The target, a TIGR02444 family protein from Hahella, ends in a tryptophan, and in the starting model several side chains of a nanobody gather around its large ring. None of these binders has been made or assayed, so all structures and binding effects are predictions.

Target sequence: MSDKWLTYVNENLFFAKLQLQWKDTSSTVAEKQCASRAALRFLQQAYVGFLNELAEQRRIKVKVETLADLEGQLEVESPEVISMKLAAAQSDSWLAQLLKQFGEISRPRKNETPQNENIIAATSAPYAMELAVMLESMQAFINEMREHSFEW

Starting nanobody: QVQLVESGGGLVQAGGSLRLSCAASRRGSVIYPMAWFRQAPGKEREFVAKIYWRSGSTTYGDSVKGRFTISRDKGKNTVYLQMDSLKPEDTAVYYCAAKAISISYRTATITEYWGQGTQVTVSS

Numbering runs sequentially along each chain and follows no antibody scheme. Residues belong to the binder unless marked as the target's.

## Round 1: positions 52, 57 and 104

Arginine in place of Tyr52, glycine in place of Ser57 and aspartate in place of Ser104 are together expected to hurt badly. Tyr52, in CDR2, rests against target Val76 and Glu77. The variant docks differently, with arginine reaching target Glu147 and His148 and forming a salt bridge to target Glu151. Positions 57 and 104 lose only marginal contacts.

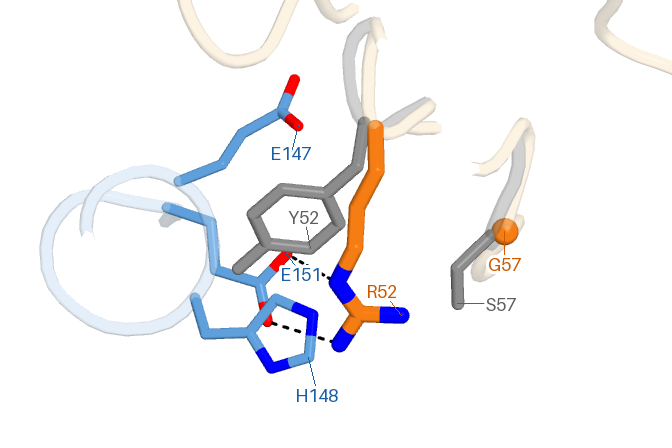
Arg52 and Gly57 with target Glu147, His148 and Glu151, the old binder overlaid on the new pose (old side chains gray, new orange, target blue). In every panel, a dashed line is a polar contact in that particular model; the description keeps to bonds found in a majority of the models.

## Round 2: position 52

Tryptophan in place of Tyr52 greatly underperforms the starting design in silico. No reliable binding arrangement emerges, perhaps because the larger ring fits poorly beside target Val76 and Glu77 in this version of the binder.

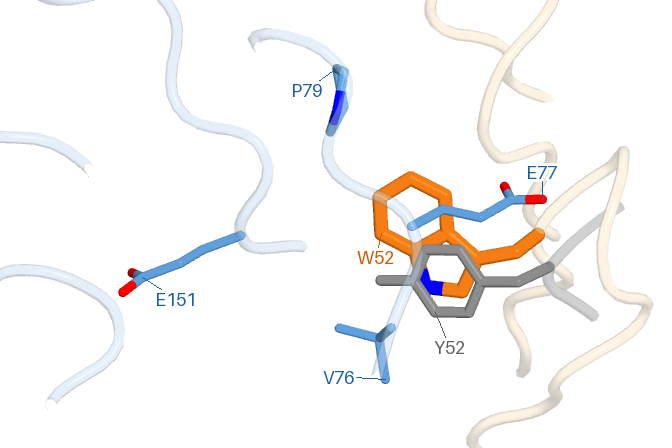
Tryptophan in place of Tyr52, with target Val76, Glu77, Pro79 and Glu151.

## Round 3: position 106

Leucine in place of Arg106 is expected to hurt. The CDR3 arginine forms a salt bridge with target Glu136, whereas leucine only grazes target Trp94 and Ser137. It probably gains too little packing to offset the lost charge.

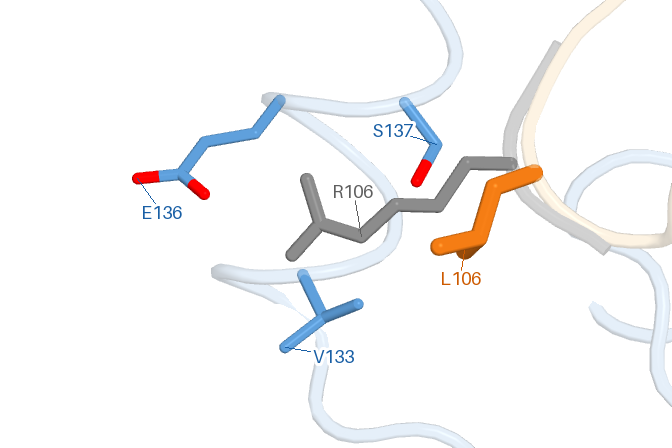
Leucine in place of Arg106, with target Val133, Glu136 and Ser137.

## Round 4: positions 52, 97 and 108

With phenylalanine in place of Tyr52, isoleucine in place of Ala97 and glycine in place of Ala108, the design underperforms severely in silico. Its docking becomes uncertain. The missing tyrosine hydroxyl, crowding of target Trp152 by position 97, or the loss of Ala108's contact with target Phe141 could each be responsible.

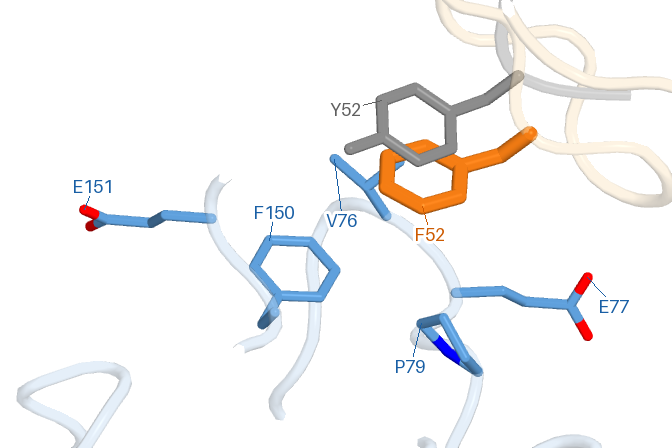
Phenylalanine in place of Tyr52, with target Val76, Glu77, Phe150 and Glu151.

## Round 5: position 101

Valine in place of Ile101 outperforms the start in silico and gives the best design so far. One carbon smaller, this CDR3 side chain still meets target Pro79, Ile82, Ser83 and Leu86 along a helix. Ala108 gains contact with target Ser83, while Arg106 loses its salt bridge and Lys99 its hydrogen bond to target Ser149. The loop may settle more comfortably, but the contacts do not clearly explain the gain.

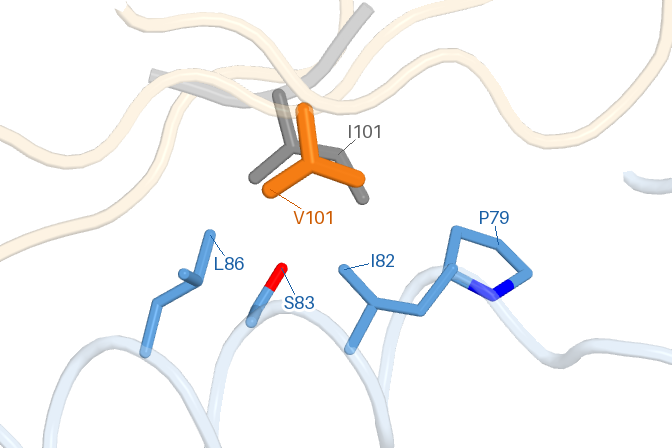
Valine in place of Ile101, with target Pro79, Ile82, Ser83 and Leu86.

## Round 6: position 52

Tryptophan in place of Tyr52, now alongside Val101, is again expected to hurt greatly. Tyrosine lies against target Val76 and Glu77, but the tryptophan variant cannot be placed with confidence.

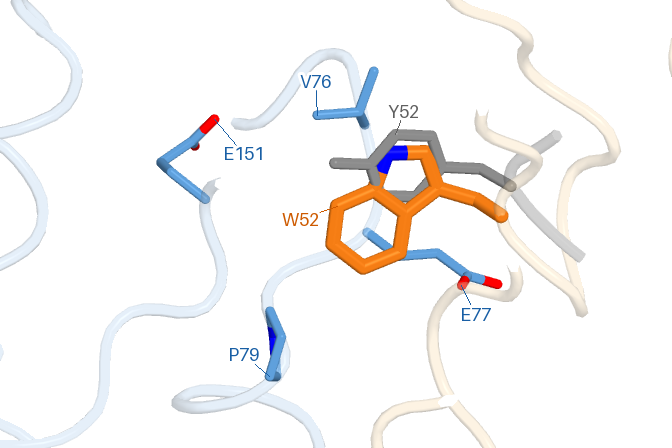
Tryptophan in place of Tyr52, with target Val76, Glu77, Pro79 and Glu151.

## Round 7: positions 53, 99, 101 and 108

Lysine in place of Trp53, valine in place of Lys99, aspartate in place of Val101 and leucine in place of Ala108 underperform by a wide margin in silico. The original residues reach target Glu77, the target's tail and its helix around Ile82, and no dependable complex survives their replacement. Burying aspartate against that largely nonpolar helix face is one plausible cost.

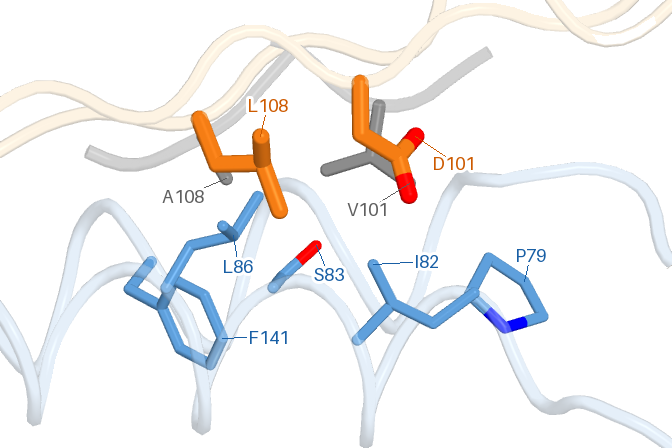
Asp101 and Leu108 overlaid on the earlier pose, with target Pro79, Ile82, Ser83, Leu86 and Phe141.

## Round 8: position 34

Isoleucine in place of Met34 is expected to hurt. This CDR1 methionine only brushes target Trp152 and isoleucine makes no lasting contact, so the interface explains little. A branched side chain might disturb the nanobody's own core.

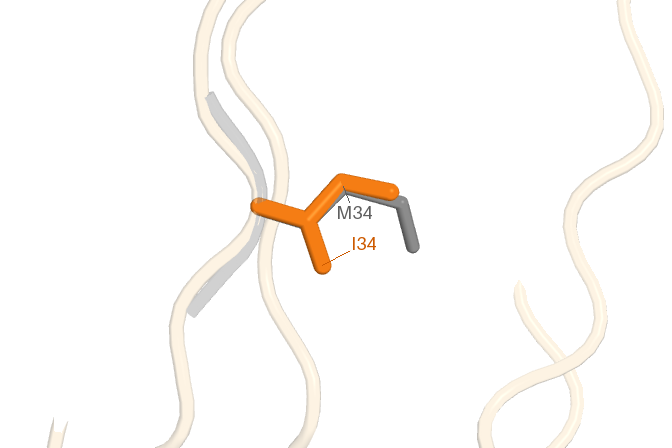
Isoleucine in place of Met34, with no target residue near enough to draw.

## Round 9: position 106

Glutamate in place of Arg106 underperforms sharply in silico. In the best design so far, arginine lies against target Met129 and Val133, and reversing its charge leaves the docking unresolved. Taken with the leucine result, this suggests that the acidic target prefers a positive charge here.

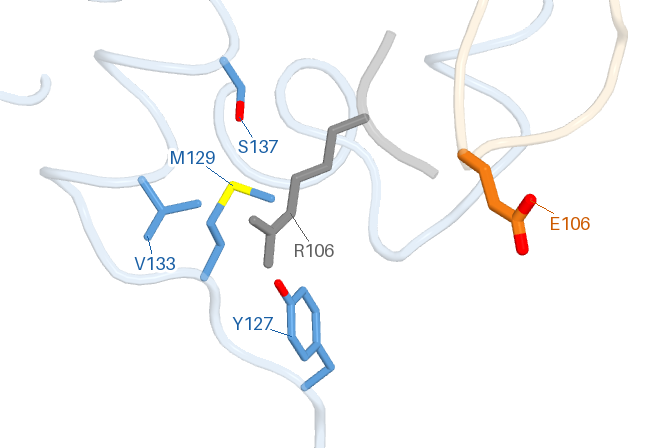
Glu106 overlaid on the earlier pose, with target Tyr127, Met129, Val133 and Ser137.

## Round 10: positions 52, 55 and 98

Arginine in place of both Tyr52 and Ser55, with asparagine in place of Ala98, is expected to hurt a great deal. The model finds no convincing placement. Ala98 hardly meets the target, but Tyr52 rests on target Glu77 and Ser55 hydrogen-bonds to it, a close fit that long arginines may disrupt.

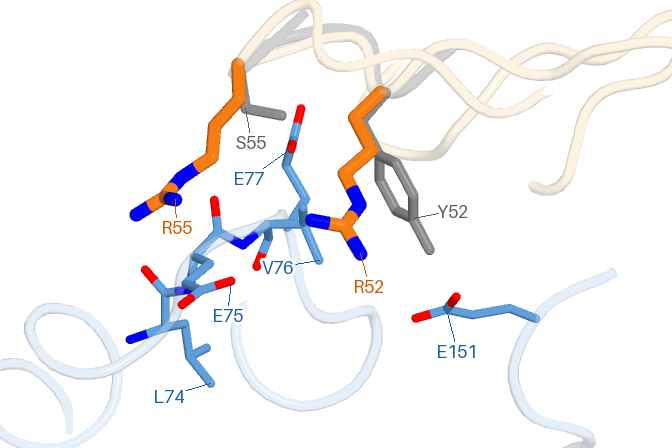
Arg52 and Arg55 overlaid on the earlier pose, with target Glu75, Val76, Glu77 and Glu151.

## Round 11: position 33

Leucine in place of Pro33 is expected to help, and it is carried forward with Val101. Both residues touch target Trp152 from CDR1, but leucine is longer and frees the backbone, which may seat the target's tail better. Lys50 gains a hydrogen bond to the backbone of target Trp152, and Lys99 shifts its bond from target Phe150 to target Ser149. Val101 loses contact with target Leu86, as does Ile103 with target Gln90.

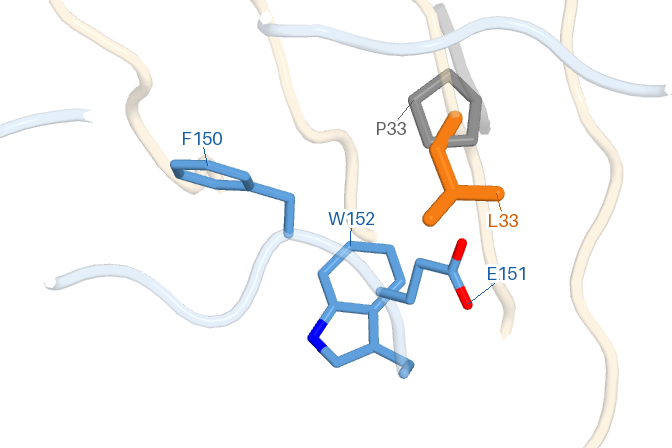
Leucine in place of Pro33, with target Phe150, Glu151 and Trp152.

## Round 12: position 104

Tyrosine in place of Ser104 is expected to make little difference and is not kept. Neither side chain holds a contact with the target, although Val101 regains its touch on target Leu86.

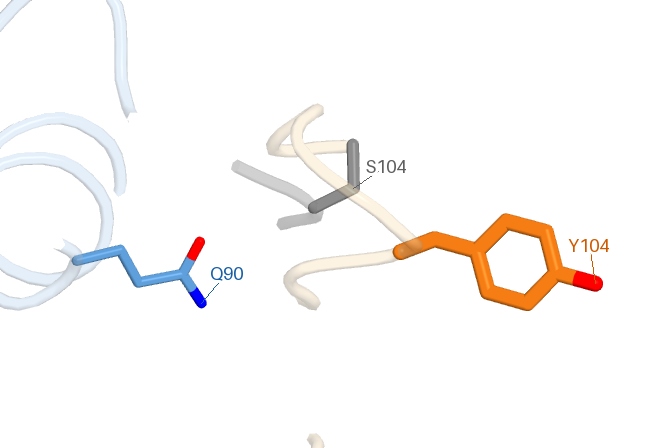
Tyrosine in place of Ser104, with target Gln90.

## Round 13: positions 29, 52 and 54

Valine in place of Ser29, tryptophan in place of Tyr52 and serine in place of Arg54 outperform the best design so far in silico, and all are kept. Tryptophan gives up a hydrogen bond that tyrosine now makes to target Glu151, but retains the packing and adds target Phe150. Ser54 preserves the backbone bond to target Glu77 while removing a positive charge near target Lys85. Val29 stays off the interface.

Tryptophan alone fares badly in rounds 2 and 6, so its fit probably depends on context, perhaps on Leu33 or Ser54. No single mutation can be credited.

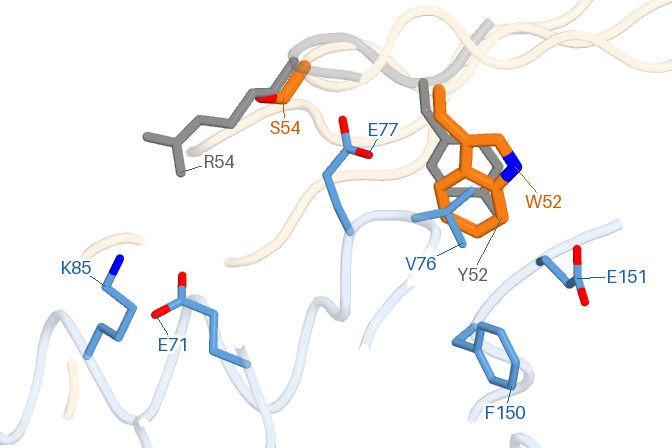
Trp52 and Ser54, with target Val76, Glu77, Lys85, Phe150 and Glu151.

## Round 14: positions 99, 102, 105 and 106

Phenylalanine in place of both Lys99 and Tyr105, with tyrosine in place of both Ser102 and Arg106, is expected to hurt severely. CDR3 loses Lys99's hydrogen bond to target Ser149, along with Tyr105's hydrogen bond and Arg106's salt bridge to target Asp92. Among the new rings, only Phe99 packs steadily, against target Trp152. Aromatic bulk seems a poor substitute for these polar links.

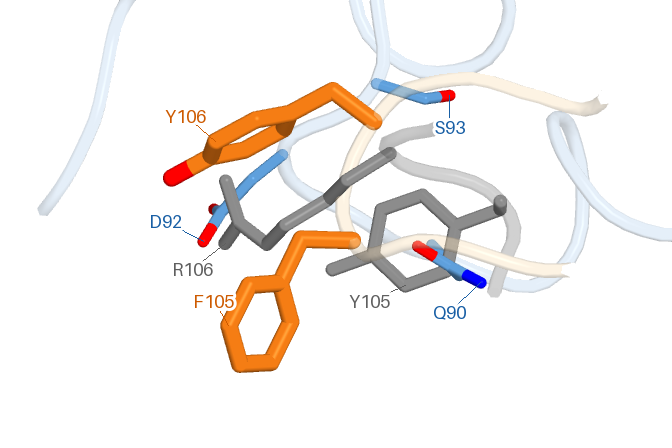
Phe105 and Tyr106 with target Gln90, Asp92 and Ser93, the old binder overlaid on the new pose.

## Round 15: positions 30, 104, 107 and 111

Isoleucine in place of Val30, aspartate in place of Ser104, valine in place of Thr107 and serine in place of Thr111 together outperform in silico, giving a new best design so far. Position 30 loosens its contact with target Ile82, and the others have no steady partner. Thr109 gains a hydrogen bond to target Glu144, so the benefit may come indirectly from a shift in CDR3.

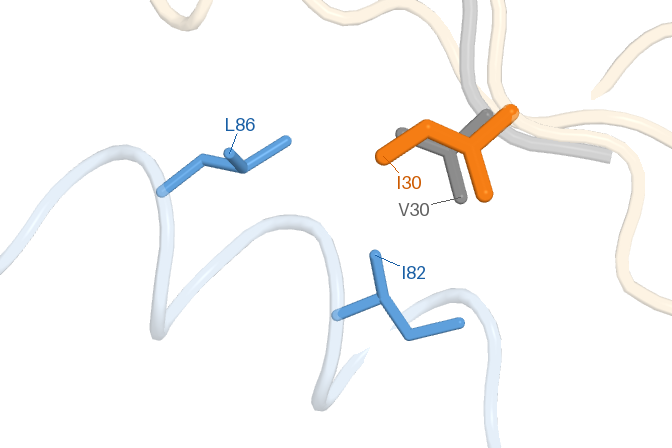
Isoleucine in place of Val30, with target Ile82 and Leu86.

## Round 16: positions 32, 34 and 55

Lysine in place of Tyr32, valine in place of Met34 and arginine in place of Ser55 underperform heavily in silico. No trustworthy complex remains. Tyr32 spans target Pro79 and Phe150, and Ser55 bonds to target Glu77, so either loss could matter, as could changing the barely contacting Met34.

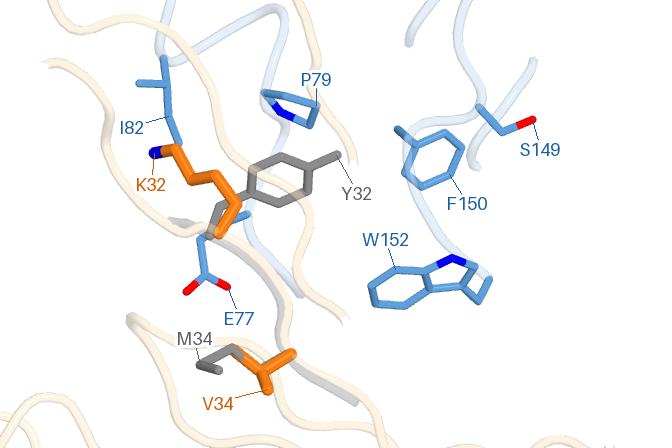
Lys32 and Val34 overlaid on the earlier pose, with target Glu77, Pro79, Phe150 and Trp152.

## Round 17: position 32

On its own, asparagine in place of Tyr32 is expected to hurt greatly. Docking again becomes unreliable. The short amide probably cannot reproduce tyrosine's packing on target Pro79 and Phe150 together with its hydrogen bond to the latter's backbone.

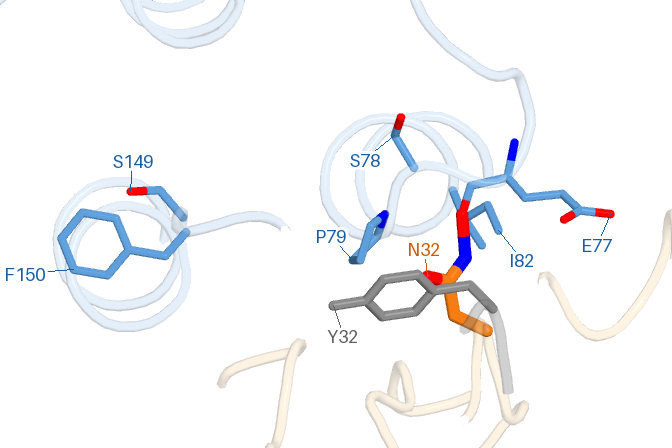
Asparagine in place of Tyr32, with target Pro79, Ile82, Ser149 and Phe150.

## The resulting design

The best design overall comes from round 15 and far outperforms the start in silico, with a confidently modelled interface. It carries Val29, Ile30, Leu33, Trp52, Ser54, Val101, Asp104, Val107 and Ser111.

Final sequence: QVQLVESGGGLVQAGGSLRLSCAASRRGVIIYLMAWFRQAPGKEREFVAKIWWSSGSTTYGDSVKGRFTISRDKGKNTVYLQMDSLKPEDTAVYYCAAKAVSIDYRVATISEYWGQGTQVTVSS

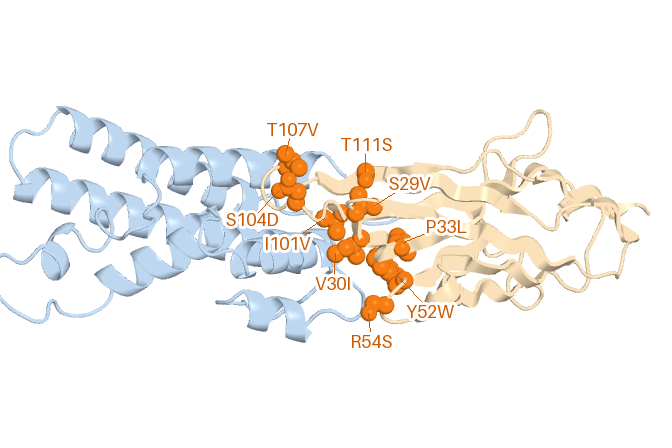
The whole final complex, target pale blue and binder pale orange, with side chains that differ from the start as orange spheres.

The predictions favor a binder that encloses target Trp152 with nonpolar Leu33, Ala35, Phe37 and Ala97, while Lys50, Lys99 and Glu112 make polar links to the target's tail. Most of these roles rest on modelled contacts alone. Tyrosine is favored at 32, and position 52 suits tyrosine or, in the right surroundings, tryptophan. Residues 53 to 55 hold target Glu77 through backbone hydrogen bonds, with small serines fitting at 54 and 55. In CDR3, the models favor compact valine at 101 against target Ile82 and arginine at 106, while Tyr105 and Thr109 bond to target Asp92 and Glu144.

The predictions argue against a short polar residue at 32, isoleucine at 34, and leucine or glutamate at 106. With less certainty, since these come only in combinations, they also disfavor arginine at 52 or 55, aspartate at 101, and trading CDR3's polar links for aromatic bulk.